Student: The target is bacterial ferrous iron transport protein A: MPETKILKLSEMKTNEKARIKSYSAKGLLKQKLYNMGFIPGSEILMVRTAPLMDPIEVMVQNYFVTIRRTEAKIIEVELI

The starting antibody Fv is: VH: QVQLQESGPGLVKPSETLSLTCTVSGFSISNREWHWVRQAPGKGLEWLGVISGSGDTFYNTPFTSRLTISVDTSKNQFSLKLSSVTAADTAVYYCARLKFGYFDHWGQGTLVTVSS VL: EIVLTQSPDFQSVTPKEKVTITCRASQSIGIMLHWYQQKPDQSPKLLIKHASMLVSGIPSRFSGSGSGTDFTLTINSLEAEDAATYYCQQSSSSTITFGQGTKLEIK

Predicted starting complex, target first:
Amino acid sequence: MPETKILKLSEMKTNEKARIKSYSAKGLLKQKLYNMGFIPGSEILMVRTAPLMDPIEVMVQNYFVTIRRTEAKIIEVELI
Amino acid sequence: QVQLQESGPGLVKPSETLSLTCTVSGFSISNREWHWVRQAPGKGLEWLGVISGSGDTFYNTPFTSRLTISVDTSKNQFSLKLSSVTAADTAVYYCARLKFGYFDHWGQGTLVTVSS
Amino acid sequence: EIVLTQSPDFQSVTPKEKVTITCRASQSIGIMLHWYQQKPDQSPKLLIKHASMLVSGIPSRFSGSGSGTDFTLTINSLEAEDAATYYCQQSSSSTITFGQGTKLEIK
């Protein structure tokens, strides 16, 4: 593994910051997430998550948004 | 818009179960997080626990053995049961909605007194 | 558990003066810190979210600052209706905690 930690957005803990690196899937879901501002290079702040709670709450591109865990698991991020 | 209202008995005998209901209007309880917070007379705010619209719960550590929070989506209500109460459980009980980590709506609060 | 310690516990202040209330967290909570005002016999009212974001409808004399472990609520020109108890609350942990409160009274 690289020294930097790569994980799925769905695995982030509250108060962690990360940068979007890539998507593990393509298609309409990727396009939806792009339109919401989840694009490579963007920073994410995990605002609130819990293992059994859905949706999760994040800040991306300076605004707050909710995202389903099934959506978040296709987004790969690098913790910063 | 969104309104929360606590209801239930204001007097509970020691060792019995305190039971309260929060009725939510103007928003579906199936979304967001629904919390109970209490405040003993003259004291600060104490977080009790949370339920999601899907029924998942998480309780503050001191209350894990006595607290049950439940949701009834058909009535747009969530409820609190606190068993084996003592005088230390006398407080104003608030229901509240959490959004992005902060409580944006609170009920008016209801005083529950634990006394013989 | 994340402990929030407010300072001072109590302050008697003169109208139009600047008031500063601090909240210190036992560990870093980033910006996951929120401020509430509570008047006697009322439910808490949200003033500031995420350390520094003023809530719509709250007077601009209220402001918040800080990140990590040290946070400040400021009232720039105190008005009589600001007499209340103020609480900080963190959401960095799944367990929500509040500070012990700071009571402001008007001289």

Tutor: All structures and binding effects here are computed, and would need experiments to confirm them.

Student: Give me a call on VL Gly30Thr + Met32Leu + Ser92Ala: keep, cut, or indifferent?

Tutor: Keep; predicted binding improves greatly. Numbering each chain sequentially, VL Gly30 only grazes target Asn15, whereas threonine hydrogen-bonds to it and packs against target Leu45. VL Leu32 keeps methionine's contacts with target Asn15 and Val47, though not Leu45, and VL Ala92 trades a hydrogen bond to Asn15 for packing. A backbone hydrogen bond to Asn15 shifts from VL Ile29 to Ser28, and VL Ile31 reaches target Met59. No single mutation can take the credit. This mutant becomes the template, the best design so far, on which we build.

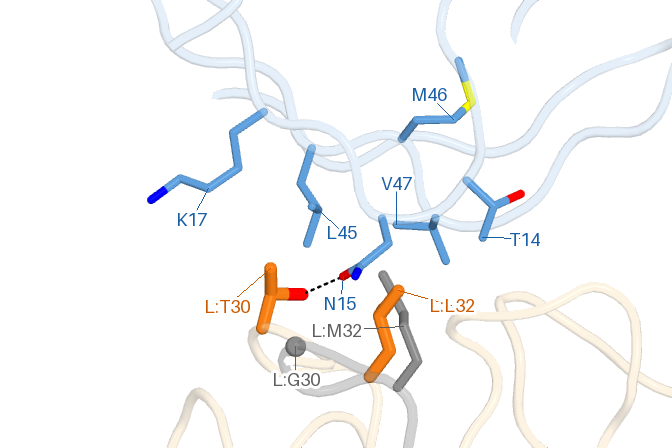
VL Met32Leu and Gly30Thr near target Asn15, Leu45 and Val47, with old side chains gray, new ones orange and target residues blue. Dashes in these pictures mark polar contacts in a single prediction; the description keeps to bonds found in a majority of the models.

Student: I'm worried VH Arg32Asn + VL Thr30Gly might wreck binding. Should I be?

Tutor: Yes, binding is predicted to worsen. VH Asn32 loses arginine's salt bridge to target Glu57, and VL Gly30 gives up threonine's hold on target Asn15 and Leu45. The VL Ser28 backbone bond to Asn15 also goes. Either mutation could be responsible, and neither is kept.

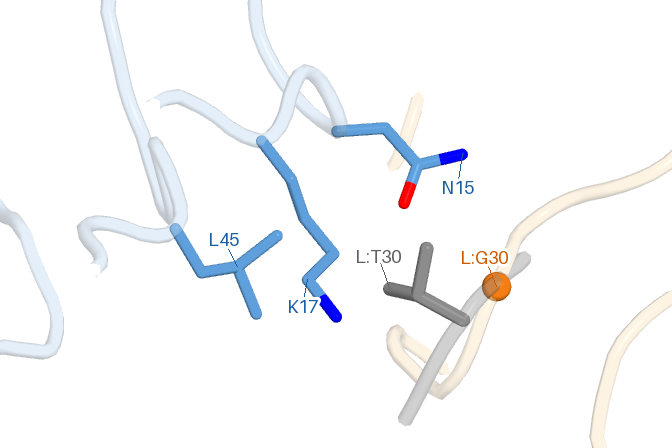
VL Thr30Gly beside target Asn15, Lys17 and Leu45.

Student: Is binding to the target worse or better with VL Ile29Val + Ser94Asp?

Tutor: Better, by prediction, so this is the new template. VL residue 29 only brushes target Asn15 either way. VL Asp94, like serine, skims target Arg48, and now Thr14 too, while VH Glu33 gains packing against target Met53. A negative charge near Arg48 may help, but such light contacts leave the gain largely unexplained.

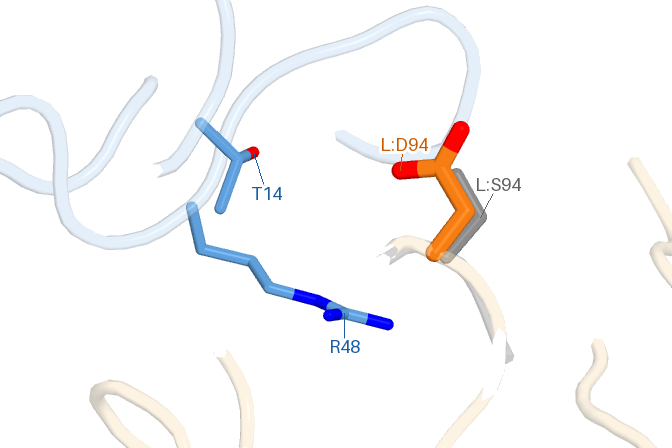
VL Ser94Asp beside target Thr14 and Arg48.

Student: Is it true, as my colleague thinks, that VL Ser28Gln + His50Leu binds more poorly than the template?

Tutor: Yes, the prediction agrees with your colleague, and the template stays. VL Gln28 keeps the backbone bond to target Asn15, and VL Leu50 lies against target Phe64 as histidine does. Elsewhere, target Arg48 loses its packing with VH Glu33 and a backbone hydrogen bond with VL Ser93. Histidine's flat ring may suit Phe64 better, but the cause is unclear.

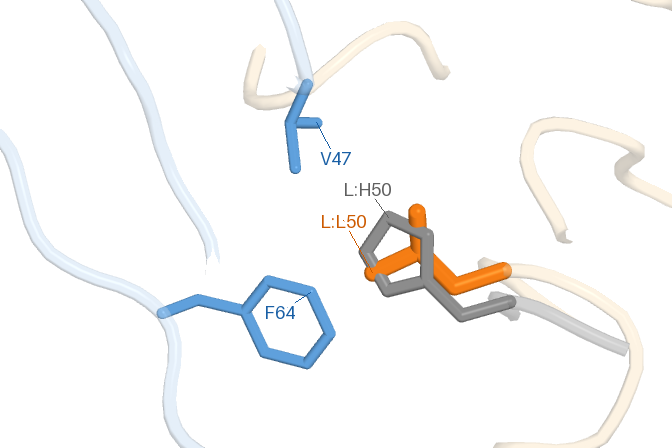
VL His50Leu beside target Val47 and Phe64.

Student: Does VH Glu33Tyr + Leu98Asp retain less affinity than the template?

Tutor: Yes, it is expected to retain less, so we drop it. VH Tyr33 still packs against target Arg48 and Met53 but lacks glutamate's salt bridge to Arg48. VH Asp98 forms its own bridge there in place of leucine's packing, yet sits close to target Glu57. Repulsion between those acids may offset the new bridge.

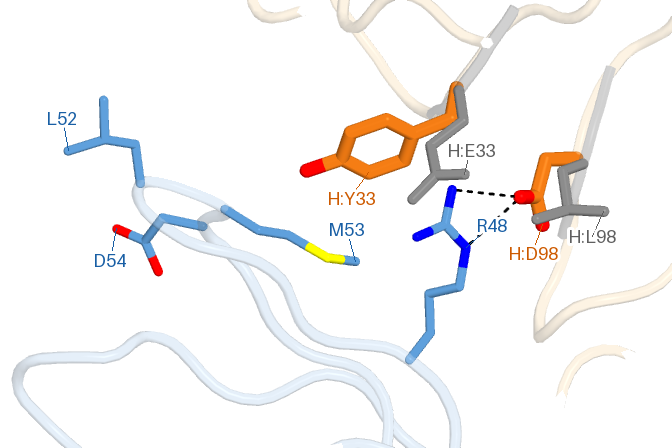
VH Glu33Tyr and Leu98Asp near target Arg48, Leu52 and Met53.

Student: Explain what VH Arg32Asn + VH Thr57Ser + VL Val29Ile does to binding.

Tutor: It impairs modelled binding and is set aside. VH Asn32 again loses the salt bridge to target Glu57, VH Ser57 loses a faint contact with target Leu52, and VL Ile29 grazes target Asn15 just as valine does. The bridge is the most visible loss, but that does not establish it as the cause.

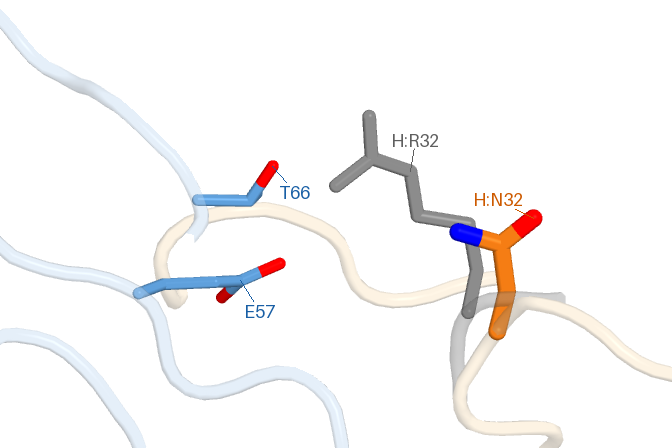
VH Arg32Asn near target Glu57 and Thr66.

Student: What is your call on VL Val29Tyr + Leu32Ile: keep, cut, or indifferent?

Tutor: Cut; predicted binding worsens sharply. VL Tyr29 hardly meets target Asn15, despite its size. In this template VL Leu32 packs against target Asn15, Leu45 and Val47, but isoleucine keeps only Asn15. The hydrogen bonds around Asn15 rearrange, and VL Ile31 leaves Leu45. Isoleucine's branching next to the backbone, or tyrosine's bulk, may distort this CDR-L1 loop.

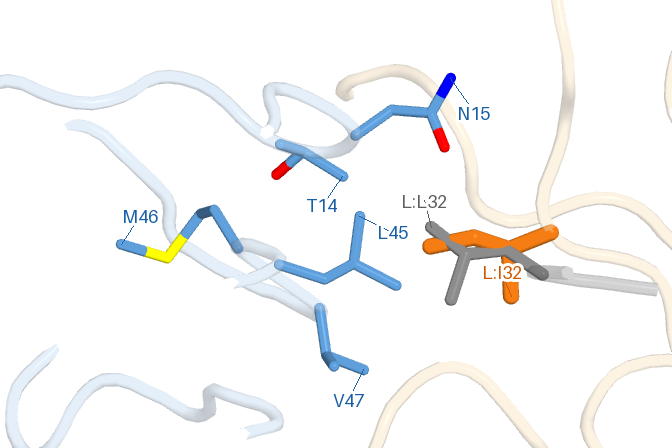
VL Leu32Ile among target Asn15, Leu45 and Val47.

Student: Should I worry that VH Phe58Glu + VL Leu32Tyr might wreck binding?

Tutor: Yes, binding is predicted to be far worse, and the template stands. No reliable bound arrangement emerges, so there are no new contacts to read. In the template, VH Phe58 has no lasting target contact, while VL Leu32 sits against target Asn15, Leu45 and Val47. Tyrosine may be too large there, though the glutamate could also matter.

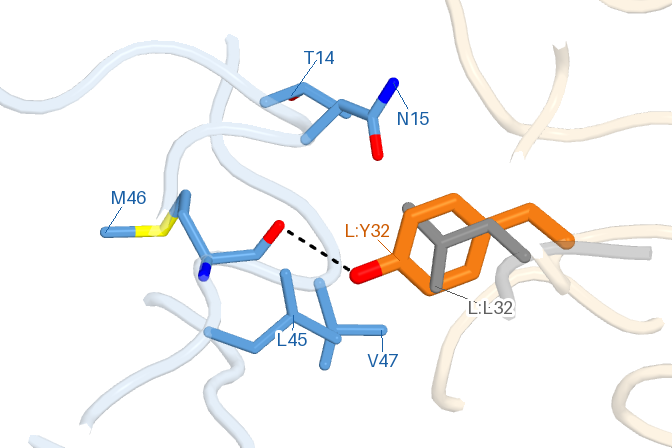
VL Leu32Tyr with target Asn15, Leu45 and Val47.

Student: Is binding worse or better with VL Val29Ile + Thr30Gly?

Tutor: Worse, as computed, so neither reversion is kept. VL residue 29 stays at the margin, while VL Gly30 loses the hydrogen bond to target Asn15 and the packing against Leu45. As with the earlier glycine mutant, VL Ser28 lets go of Asn15 and VL Ile31 of target Met59. Threonine may therefore steady the loop as well as touch the target.

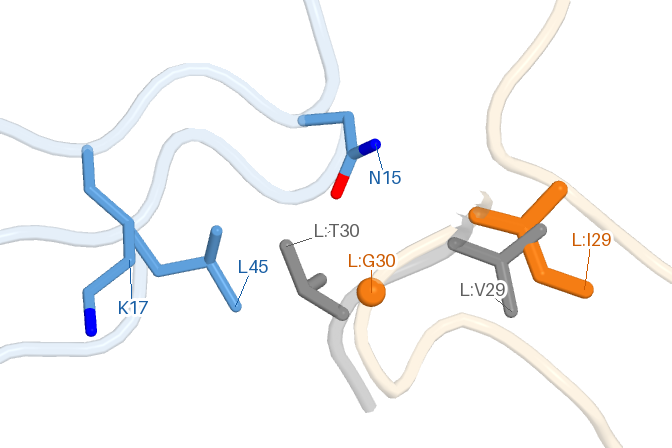
VL Thr30Gly and Val29Ile near target Asn15, Lys17 and Leu45.

Student: My colleague thinks VH Phe100Arg + VL Thr30Leu binds more poorly than the template. Is that so?

Tutor: Yes, far more poorly in the prediction, so it is discarded. VH Phe100, in CDR-H3, lies across target strand residues Val47, Glu57, Phe64, Val65 and Thr66. Arginine keeps the backbone bond to Glu57 and adds a salt bridge, but packs only against Glu57 and Phe64. VL Leu30 touches target Asn15 and Lys17, without threonine's hydrogen bond or Leu45 contact. The new charge pair apparently cannot repay these combined losses.

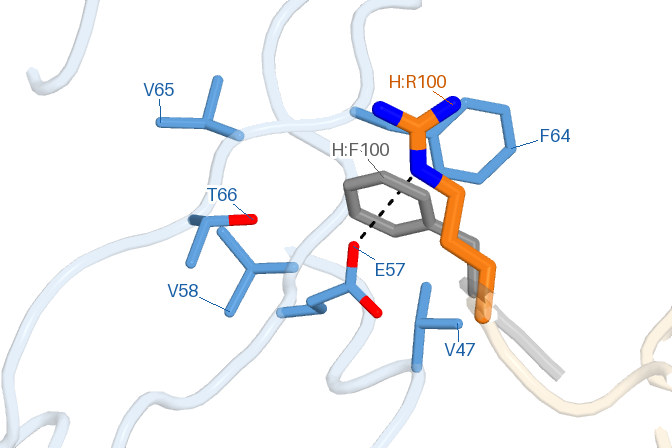
VH Phe100Arg with target Val47, Glu57, Phe64, Val65 and Thr66.

Student: Does VH Arg32Asn + Thr57Ser retain less affinity than the template?

Tutor: No, predicted affinity is about the same, and the template is unchanged. VH Asn32 exchanges the target Glu57 salt bridge for a glancing contact with Met53, and VH Ser57 no longer brushes target Leu52. The bridge thus seems dispensable. This same pair fares worse with VL Val29Ile added, which suggests that valine matters, perhaps through loop shape.

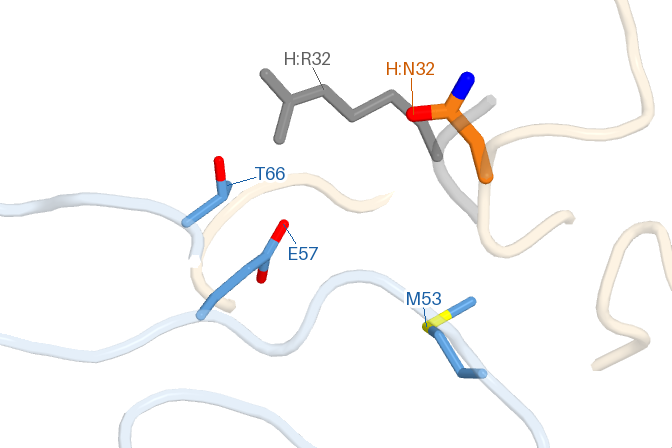
VH Arg32Asn near target Met53, Glu57 and Thr66.

Student: Explain what VH Gly101Arg + VL Ser28Thr does to binding.

Tutor: It severely impairs predicted binding and is dropped. The mutant cannot be placed on the target with confidence. In the template, VH Gly101 just meets target Val47 and Glu57, and VL Ser28 makes a backbone bond to target Asn15. Arginine may lack room next to VH Phe100, but the two mutations are not separated.

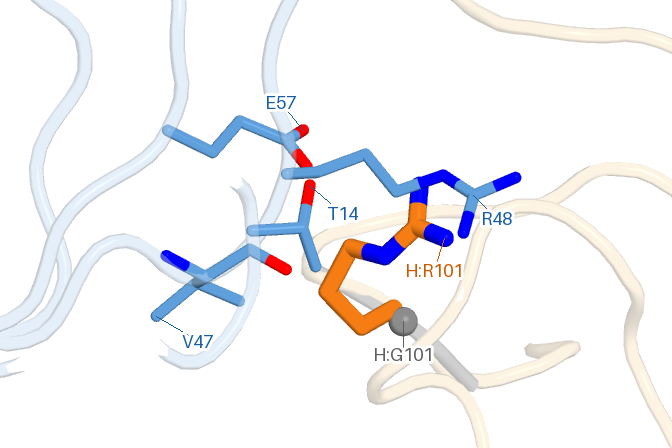
VH Gly101Arg laid onto the template's pose, near target Val47, Arg48 and Glu57.

Student: Give me a call on VH Glu33Trp + Leu98Gln: keep, cut, or indifferent?

Tutor: Cut; computed binding is much worse, with no trustworthy complex to inspect. In the template both positions pack against target Arg48, and VH Glu33 also pairs with its charge. Tryptophan removes the acid and adds bulk, while glutamine makes a nonpolar contact polar. Together they plausibly spoil the site that receives Arg48.

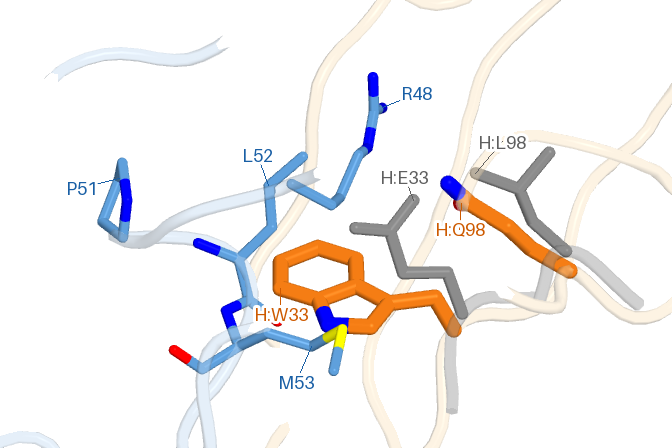
VH Glu33Trp and Leu98Gln laid onto the template's pose, near target Arg48, Leu52 and Met53.

Student: I'm worried VH Asp56Arg + VL Thr95Pro might wreck binding. Should I be?

Tutor: No, it is predicted to enhance binding, and it becomes the template. VH Arg56 gives up aspartate's packing against target Leu52, and VL residue 95 has no stable target contact before or after. However, VL Asp94 now forms a salt bridge with target Arg48. VH Glu33 keeps its own bridge but loses packing against Arg48 and Met53, and the VL Ser93 backbone bond goes. Proline may stiffen CDR-L3 and orient Asp94, though either mutation could contribute.

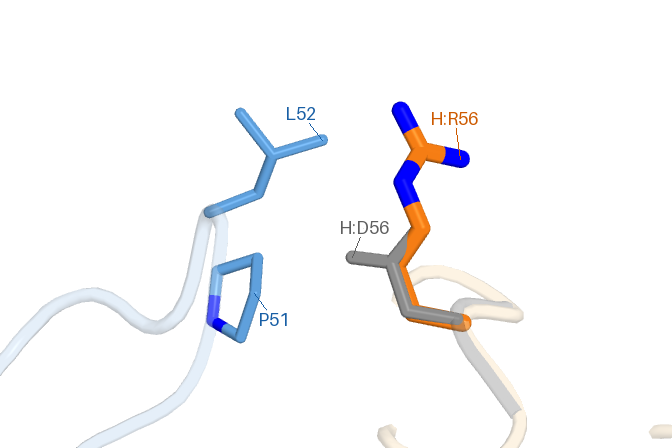
VH Asp56Arg near target Pro51 and Leu52.

Student: Is binding worse or better with VL Ser28Met + Leu32Ile?

Tutor: Worse, according to the prediction, so the template holds. VL Met28 preserves the backbone bond to target Asn15. VL Ile32 reaches target Asn15 and Leu45 but misses Val47, which VH Phe100 also loses. Both isoleucine mutants at VL position 32 give up Val47, suggesting that leucine's shape fits this patch better.

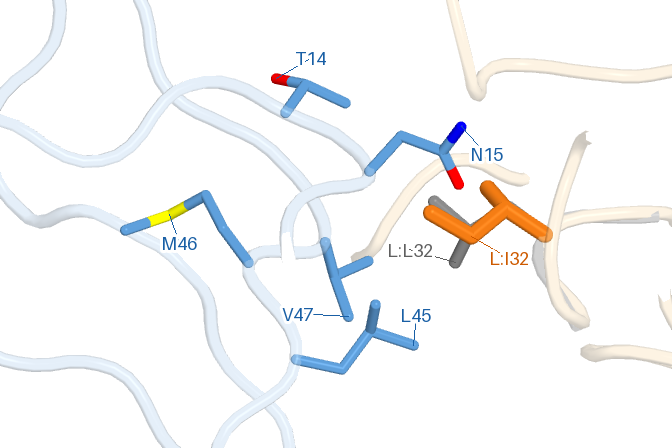
VL Leu32Ile beside target Asn15, Leu45 and Val47.

Student: Which design is best overall?

Tutor: The current template, carrying VH Asp56Arg and VL Ile29Val + Gly30Thr + Met32Leu + Ser92Ala + Ser94Asp + Thr95Pro. It is predicted to bind far better than the start, with a confidently modelled interface. Its sequence is: VH: QVQLQESGPGLVKPSETLSLTCTVSGFSISNREWHWVRQAPGKGLEWLGVISGSGRTFYNTPFTSRLTISVDTSKNQFSLKLSSVTAADTAVYYCARLKFGYFDHWGQGTLVTVSS VL: EIVLTQSPDFQSVTPKEKVTITCRASQSVTILLHWYQQKPDQSPKLLIKHASMLVSGIPSRFSGSGSGTDFTLTINSLEAEDAATYYCQQSASDPITFGQGTKLEIK

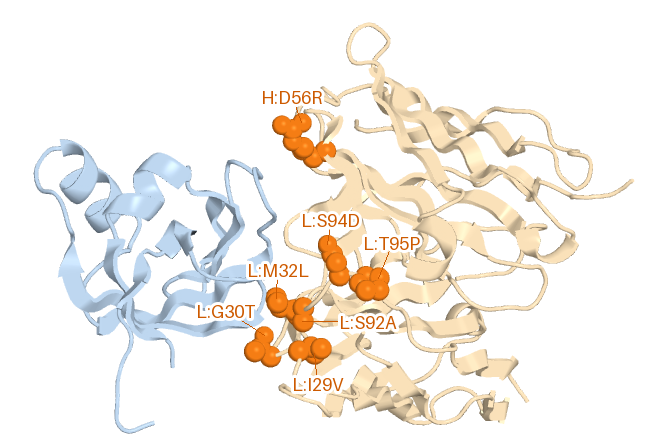
The whole final complex, with the target pale blue, the binder pale orange and side chains that differ from the start as orange spheres.

Student: So what does this target want from a binder?

Tutor: The predictions favor well-fitted, largely nonpolar packing across the target's strands. Aromatic VH Phe100 covers the surface around Val47 and Phe64, VL Leu32 meets Leu45 and Val47, VL Ile31 meets Leu45 and Met59, and VL His50 and Met53 rest against Phe64.

They also favor partners for its polar residues. Target Asn15 takes hydrogen bonds from VL Thr30 and the VL Ser28 backbone, with small VL Ala92 alongside and Val29 perhaps shaping the loop. Target Arg48 takes acids at VH 33 and VL 94, plus packing from VH Leu98. The salt bridge from VH Arg32 to target Glu57 appears optional.

They disfavor designs with glycine or leucine at VL 30, isoleucine or tyrosine at VL 32, arginine at VH 100 or 101, or an aromatic at VH 33 paired with a polar residue at VH 98. Each of these comes with another mutation, so the individual warnings remain inferences.